# Nanobody mutations against pyrrolidone-carboxylate peptidase

The target is a bacterial pyrrolidone-carboxylate peptidase.

Target sequence: MKILVSGFDPFGGEKINPAIESVKLLPDSIKGNEIIKIEIPTVIGKSVDKLKEKIKEVKPDVVISVGQAGGREDITVERVAINVDDCRIKDNEGNQPIDEKIAEDGPDAYLLTLPIKAMVENIKSANIPASVSNTAGTFICNHVAYGMAHVRATEYPNMRTGFIHIPFLPEQVLNKPHTASMNLDTIAKALEKAIEAVIDNDEDIKVTGGKTH

Starting nanobody, numbered sequentially along the chain: EVQLVESGGGLVRAGGSLRLSCAASLRGYEDNPVRVGWFRQDPGKEREFVAAISLRYGSTSYPDSVKGRFTISKDNARNAVYLQMNNLKPEDTAVYYCAVTIFFSGIPDPDEYWGQGTQVTVSS

The predicted pose of the binder on its target:
Amino acid sequence: MKILVSGFDPFGGEKINPAIESVKLLPDSIKGNEIIKIEIPTVIGKSVDKLKEKIKEVKPDVVISVGQAGGREDITVERVAINVDDCRIKDNEGNQPIDEKIAEDGPDAYLLTLPIKAMVENIKSANIPASVSNTAGTFICNHVAYGMAHVRATEYPNMRTGFIHIPFLPEQVLNKPHTASMNLDTIAKALEKAIEAVIDNDEDIKVTGGKTH
Amino acid sequence: EVQLVESGGGLVRAGGSLRLSCAASLRGYEDNPVRVGWFRQDPGKEREFVAAISLRYGSTSYPDSVKGRFTISKDNARNAVYLQMNNLKPEDTAVYYCAVTIFFSGIPDPDEYWGQGTQVTVSS
């Protein structure tokens, strides 16, 4: 399999984004499957456009997008993306759509097509806290999750897509009193475990509550 | 739509107890991670962290100066967070502030909201 993994560039005046930094730590191959890494802009529209160009070039079997959700204490694997941009703040190019559809021709929501329960269980098997999340928000992370699900549904029906949210790094919370964080090494290991679960649970997400290996 | 109301401050003798309350209205943020904390400040000093609780996870944290004496808890039915302060010492005398921190996906900078403060005075 070819697995395309994306992370966002730094937002605002930040020097780093843990999303892309954790993706950079992934090996180039997992269980004999190629891992292709891409940094995407934290920009409504352009984020999805850059991924579309890469998908056309690479023809991946799986697309996994990674974003940060500070304040969450565990790794969260997203179940759903919704067809709305409702941006509380401006992105890196000043865009701030409010109650606008991401895709005019798309449904109100997509269930994401990764084996999310198997991913969570495999992360937890490495003693890393993880759970399924039912909201990716209404900003850039949901925008990309929905956009990729729509590209899958309309252009690449055999491709599977999903989204993983990661916590703050310790260095991001030095001035945020008593805010949860997770080391970058631990986050990267969690991503690797999630990818192993995607590899081991081929396309059939129909099995629930059973053995996931 | 964040509203904070603090109560429960007052005068108490050393060794005594007080219970502070922070009632927080978080309409529109039901799906966000929210951390509620207590901070205290003496005149001319920097604000000091006292306790925090995550509303989503229930996890708590305390500095060594209050650990074992202070307990933060939440009451979901009343939309309130409490700070139980036991074995109070004169050095605990301060204005105590409730603070709410709301986190957002894809955004490293959270929103912070502060209460007006409630005076706690511990006499010898």
């Amino acid at each position: 399999m070819k697995i395309l993994v994306s992370g966002f560039d730094p937002f605002g005046g930040e020097k780093i984004n843990p999303a892309i930094e954790s993706v950079k730590l992934l090996p180039d191959s997992i269980k004999g499957n190629e891992i292709i890494k891409i940094e995407i802009p934290t920009v409504i529209g352009k984020s999805v456009d850059k991924l579309k160009e890469k998908i056309k070039e690479v023809k991946p079997d799986v697309v996994i997008s990674v974003g940060q959700a500070g304040g969450r204490e565990d790794i969260t694997v997203e179940r759903v993306a919704i067809n709305v941009d409702d941006c509380r703040i401006k992105d890196n190019e000043g865009n701030q759509p409010i109650d606008e559809k991401i895709a005019e021709d798309g449904p109100d929501a997509y269930l994401l097509t990764l084996p999310i329960k198997a991913m969570v269980e495999n992360i937890k098997s490495a003693n890393i806290p993880a759970s399924v999340s039912n909201t990716a928000g209404t900003f850039i992370c949901n925008h990309v999750a929905y956009g990729m699900a729509h590209v899958r549904a309309t252009e690449y029906p055999n491709m599977r897509t999903g989204f993983i949210h990661i916590p703050f790094l310790p260095e991001q919370v030095l001035n945020k009193p008593h805010t949860a964080s997770m080391n970058l090494d631990t986050i990267a290991k969690a991503l690797e475990k999630a990818i192993e679960a995607v590899i081991d649970n081929d396309e059939d997400i129909k099995v629930t509550g059973g053995k996931t290996h | 739509e964040v509203q904070l109301v603090e109560s429960g401050g007052g005068l108490v003798r050393a060794g005594g107890s007080l219970r502070l309350s922070c009632a927080a209205s978080l309409r529109g943020y039901e799906d966000n991670p929210v951390r509620v904390g207590w901070f205290r400040q003496d005149p001319g000093k920097e604000r000091e962290f006292v306790a925090a609780i995550s509303l989503r996870y229930g996890s708590t944290s305390y500095p060594d100066s209050v650990k074992g004496r202070f307990t933060i808890s939440k009451d979901n039915a009343r939309n309130a967070v409490y700070l139980q302060m036991n074995n109070l010492k004169p050095e605990d005398t301060a204005v105590y502030y409730c603070a709410v921190t709301i986190f957002f996906s894809g955004i490293p900078d959270p929103d912070e909201y502060w209460g007006q403060g409630t005076q706690v005075t511990v006499s010898s």

All structures and binding changes described here are computed predictions, not measurements.

## Step 1: Y57L+F103V+G106R

Y57L+F103V+G106R scores far below the starting design, with no reliable binding pose. Originally, CDR2's Y57 lies against target R72 and E73 and hydrogen-bonds to D74 and the E73 backbone. In CDR3, F103 rests on target G70, G71, F168 and T179, while G106 makes a backbone hydrogen bond with target Q68. Losing the rings or crowding the glycine site could each be responsible.

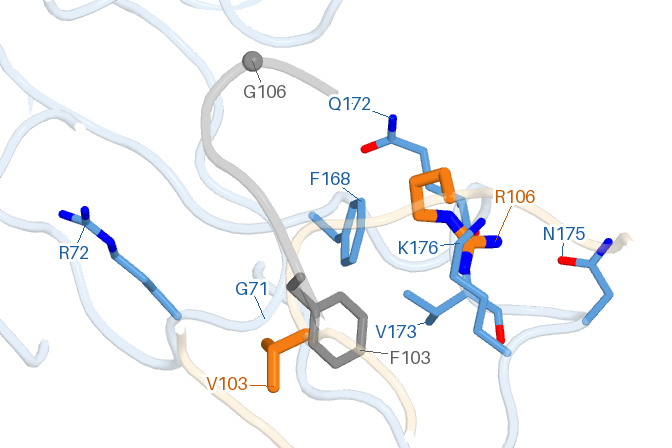
G106R and F103V overlaid on the earlier pose near target G71, F168 and Q172, with old side chains gray, new ones orange and target residues blue. Here and below, any dashes link polar atoms that lie close in one sampled model; the text goes by what most predictions agree on, which may be fewer bonds.

## Step 2: S54F+S59H+S105N

With S54F+S59H+S105N, predicted affinity falls sharply. CDR2's S54 only grazes target E73, but S59 hydrogen-bonds to it, and CDR3's S105 hydrogen-bonds to target H165 and the A136 backbone. The variant cannot be placed with confidence, perhaps because larger side chains do not fit where the serines sit.

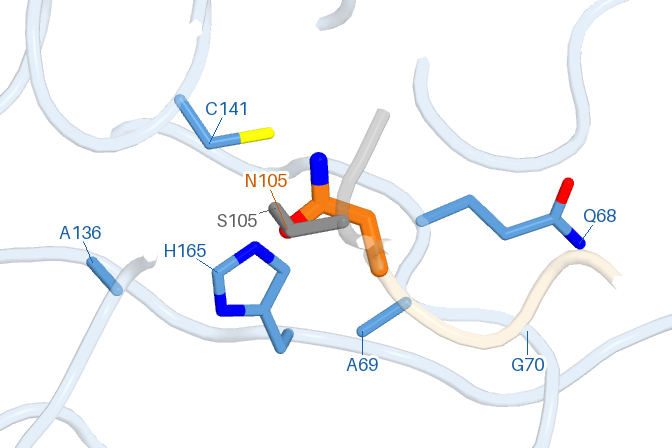
S105N overlaid on the earlier pose, with target Q68, A136 and H165.

## Step 3: T60Y+S105P

T60Y+S105P scores far above the start and becomes the running best. P105 trades the serine's hydrogen bonds for packing against target A69, A136, G137 and H165, whereas Y60 in CDR2 merely brushes target H178. Elsewhere, binder R35 gains a hydrogen bond to target T179, binder I107 reaches target R88, and binder D109 no longer sits near the like-charged target E14. A compact proline may fill this site and stiffen CDR3, although neither mutation is tested alone.

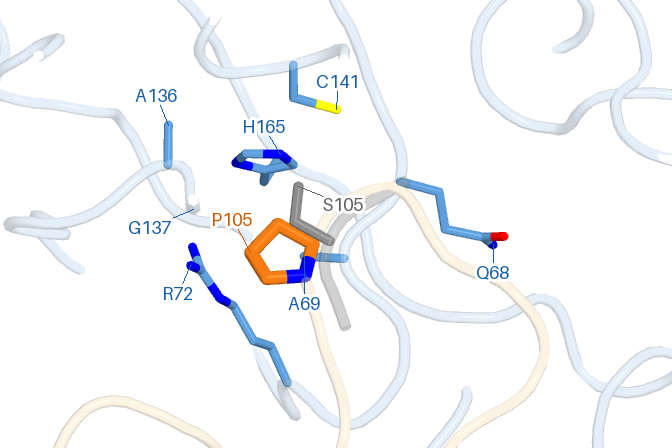
S105P among target A69, A136, G137 and H165.

## Step 4: Y60T+F103T+P108V

Predicted affinity falls steeply with Y60T+F103T+P108V, and the pose becomes uncertain. Position 60 reverts, CDR3's P108 is replaced where it meets target F11, and F103 again gives way to a small side chain. Threonine probably cannot cover the target surface around G70, G71 and F168 as a flat ring does.

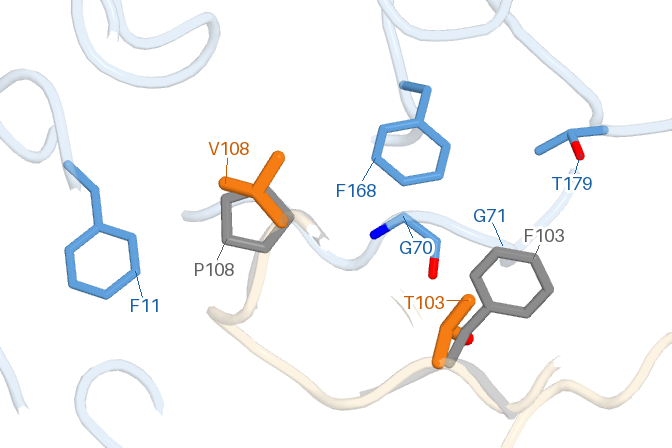
F103T and P108V overlaid on the earlier pose, with target F11, G70, G71 and F168.

## Step 5: R35S+Y60T+I107M

R35S+Y60T+I107M scores far below the running best. In that design, CDR1's R35 contacts target P177, H178 and T179, Y60 skims H178, and CDR3's I107 nestles against target R88, I89 and F139. Flexible methionine may fit this largely hydrophobic patch less well than branched isoleucine, but without a dependable pose the cause stays open.

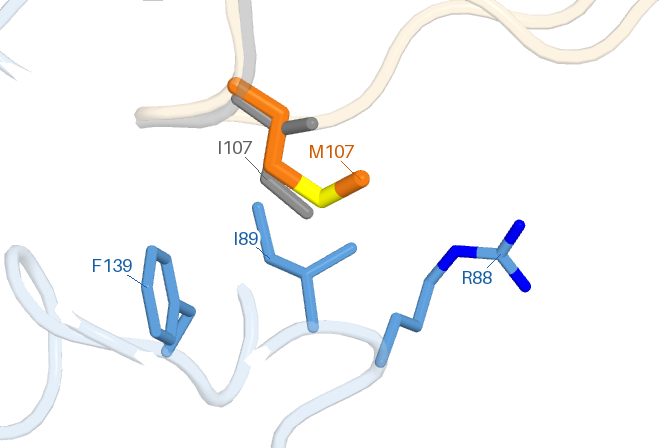
I107M beside target R88, I89 and F139.

## Step 6: P33N+P110W+D111W

P33N+P110W+D111W brings a large fall in predicted affinity and no trustworthy pose. Beforehand, CDR1's P33 lies against target G71 and R72, and in CDR3, P110 grazes target K176 while D111 forms a salt bridge with target R88. Tryptophan cannot keep that charge pair, and the added bulk may also distort the loop.

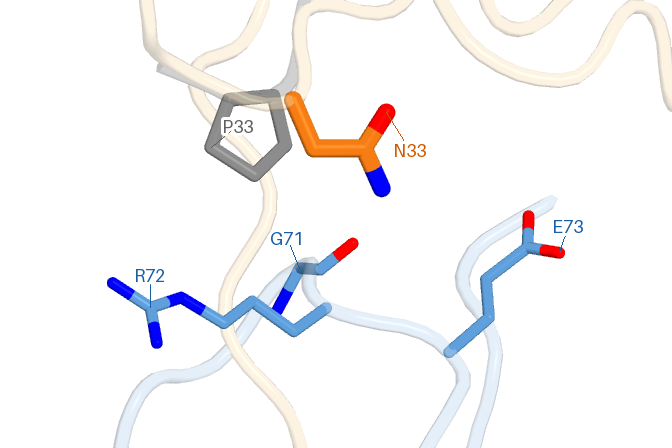
P33N overlaid on the earlier pose, with target G71, R72 and E73.

## Step 7: V34I+R35T+D111E

Predicted affinity rises with V34I+R35T+D111E, which is carried forward as the running best. E111 preserves the salt bridge to target R88, and CDR1 position 34 has no stable target contact before or after. T35 gives up the arginine's hydrogen bonds to target P177 and T179, keeping only a light touch on H178, and binder I107 loses its contact with R88. These contacts do not explain the gain, but they show that R35 is dispensable here.

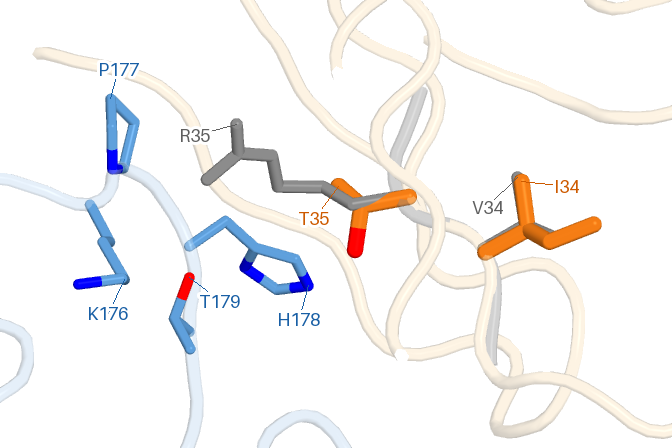
R35T and V34I near target P177, H178 and T179.

## Step 8: P33V+R56T

P33V+R56T scores far below the running best and yields no reliable pose. It replaces the proline lying against target G71 and R72 and removes a CDR2 positive charge close to R72. Relieving that repulsion would be expected to help, so the contacts offer no clear explanation.

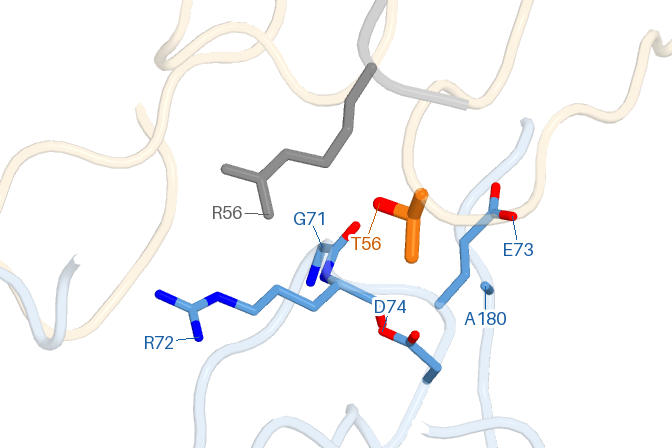
R56T overlaid on the earlier pose, with target R72, E73 and D74.

## Step 9: Y57L+G106D+E111T

For Y57L+G106D+E111T, predicted affinity falls a long way. L57 still touches target E73 but loses R72 and the hydrogen bond to the E73 backbone, and T111 gives up the salt bridge with target R88. D106 keeps the backbone bond to target Q68 and adds packing on F139, I140 and C141, with hydrogen bonds to the backbone there. Binder framework residues F39 and F49 lose target P177, and binder S59 loses its bond to E73. The new contacts evidently do not compensate, and enclosing an acid may carry its own cost.

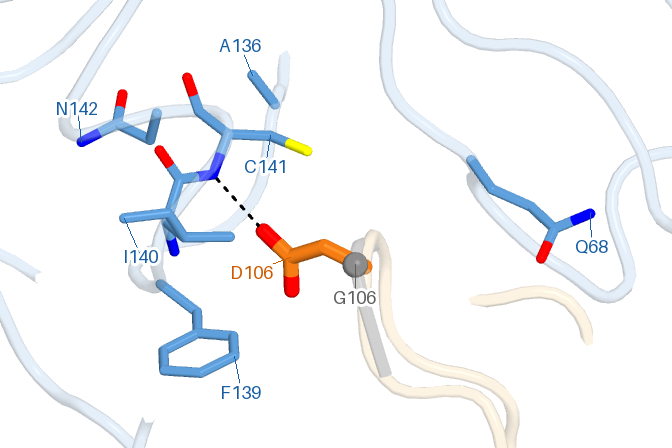
G106D beside target Q68, F139, I140 and C141.

## Step 10: P105D+G106Q

P105D+G106Q also scores far below the running best. D105 retains only target A69, losing the proline's packing on A136, G137 and H165. Q106 keeps the backbone bond to target Q68, adds another hydrogen bond there and extends to F139, I140 and C141. This stretch of CDR3 appears to suit compact residues better than these polar ones.

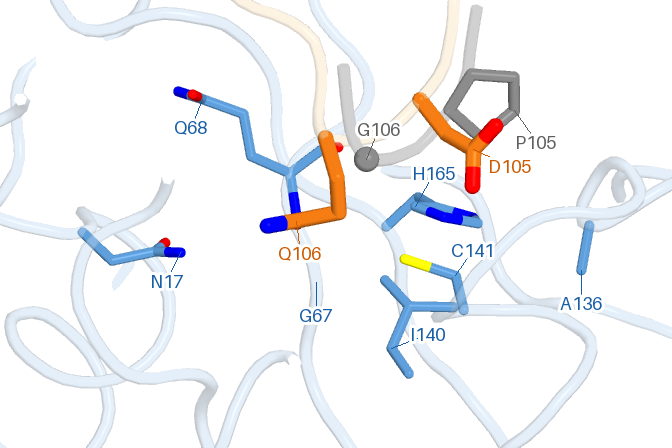
P105D and G106Q with target Q68, A136, C141 and H165.

## Step 11: D31G+F103K

Predicted affinity falls heavily with D31G+F103K, and the nanobody has no well-defined placement. CDR1's D31 makes only glancing contact with target T135 and H213, whereas F103 covers target G70, G71, F168 and T179. Putting a flexible, charged lysine in place of that ring is the likelier cause.

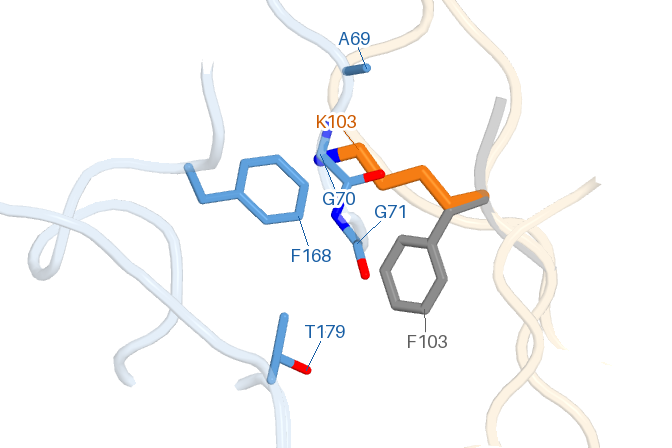
F103K overlaid on the earlier pose, with target G70, G71, F168 and T179.

## Step 12: Y57W+P108Y

Y57W+P108Y scores far below the running best. W57 keeps its packing on target E73 but loses R72 and the hydrogen bond to the E73 backbone, and Y108 meets target E14 instead of F11. Binder S59 also loses its bond to E73, and binder R56 comes near the like-charged target K211. The larger rings seem to disturb the fit at both sites.

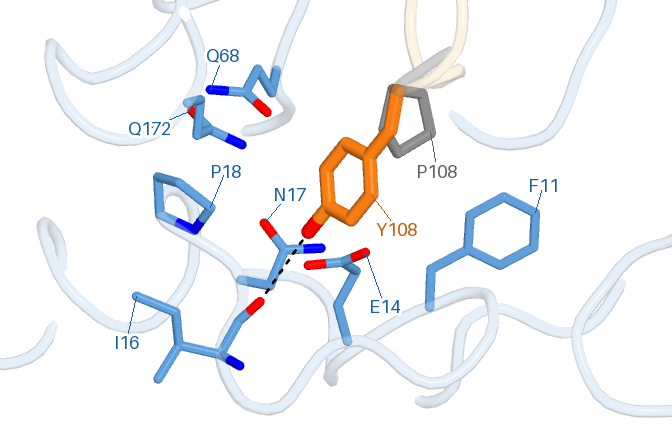
P108Y near target F11, E14 and Q68.

## Step 13: A52N+R56Y

With A52N+R56Y in CDR2, predicted affinity falls. Y56 removes the repulsion with target R72 and hydrogen-bonds to target K211, and N52 lies against target H178 as alanine does. However, binder S59 loses its hydrogen bonds to H178, possibly because asparagine crowds that histidine.

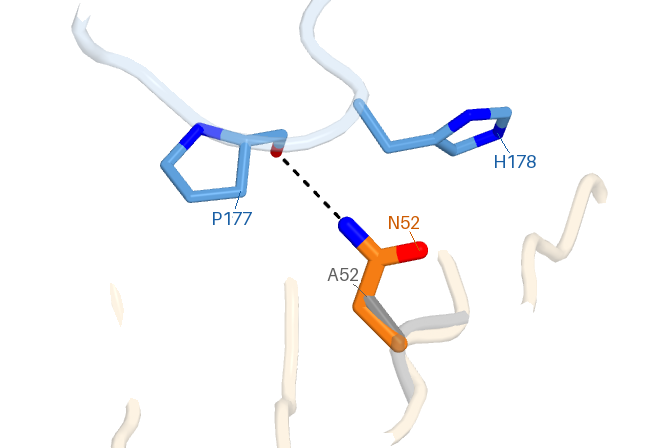
A52N beside target P177 and H178.

## Step 14: G28A+P33V+R56T

G28A+P33V+R56T scores above the running best and replaces it. V33 keeps the proline's packing on target G71 and R72. T56 makes no lasting contact, which ends the repulsion with R72, while binder S59 loses its bond to target E73. Only G28A separates this variant from step 8, so it makes the difference in this combination. Position 28 has no stable target contact, and alanine may act by restricting the flexibility of CDR1.

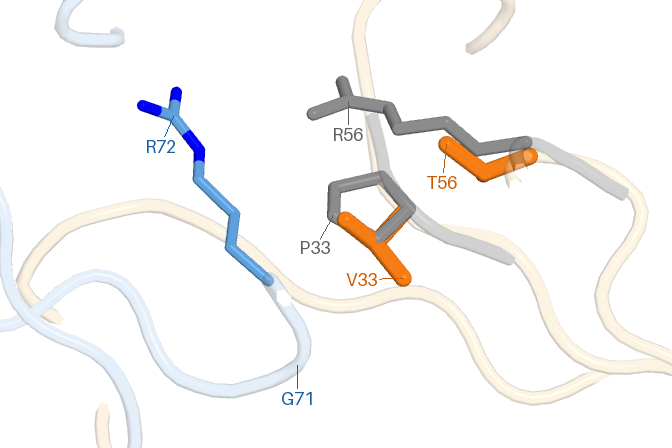
P33V and R56T with target G71 and R72.

## Step 15: A52Q+S54H+G106S

A52Q+S54H+G106S produces a large fall in predicted affinity. Q52 only skims target H178, where alanine packs, and H54 loses the serine's faint contact with it. S106 keeps the backbone bond to target Q68 and adds contact with F139. Binder F39 and F49 lose target P177, and binder S59 loses its backbone bond to H178, suggesting that the larger side chains loosen this side of the interface.

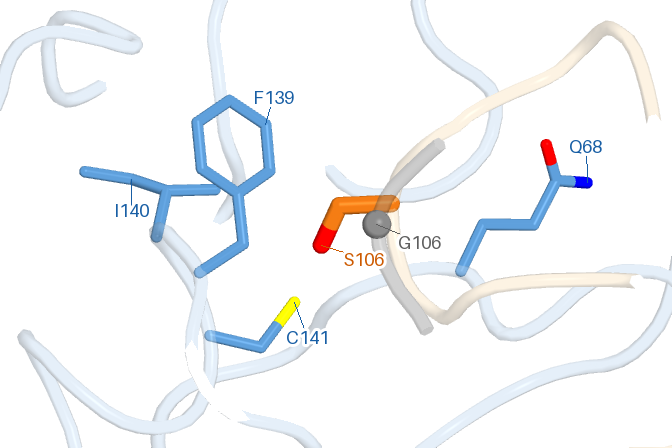
G106S beside target Q68, F139, I140 and C141.

## The final design and what the predictions favor

The best design overall comes from step 14 and carries G28A+P33V+V34I+R35T+R56T+T60Y+S105P+D111E. It scores far above the start, with a confidently predicted interface.

Final sequence: EVQLVESGGGLVRAGGSLRLSCAASLRAYEDNVITVGWFRQDPGKEREFVAAISLTYGSYSYPDSVKGRFTISKDNARNAVYLQMNNLKPEDTAVYYCAVTIFFPGIPDPEEYWGQGTQVTVSS

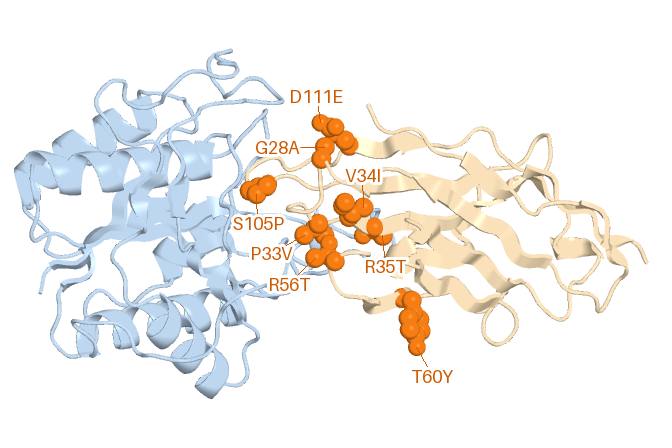
The final complex, with the target pale blue, the binder pale orange and side chains that differ from the start as orange spheres.

The predictions favor a closely fitted CDR3, with an aromatic F103 over target G70, G71 and F168, a compact P105 against target A136 and H165, and G106 bonded through its backbone to target Q68. Nonpolar I107 covers target I89 and F139, and P108 meets target F11. Target R88 takes packing from binder F104 and a salt bridge from an acid at binder position 111.

Outside CDR3, they favor V33 against target G71 and R72, accompanied by A28, and Y57 against target R72 and E73. Target H178 suits the small binder residues A52, S59 and S61, while framework F39 and F49 hold target P177.

Since the mutations come in groups, the cautions are inferences. The predictions argue against replacing F103 or Y57, adding any side chain at binder position 106, placing polar residues such as asparagine or aspartate at 105, enlarging 52, 54 or 108, and removing the acid at 111.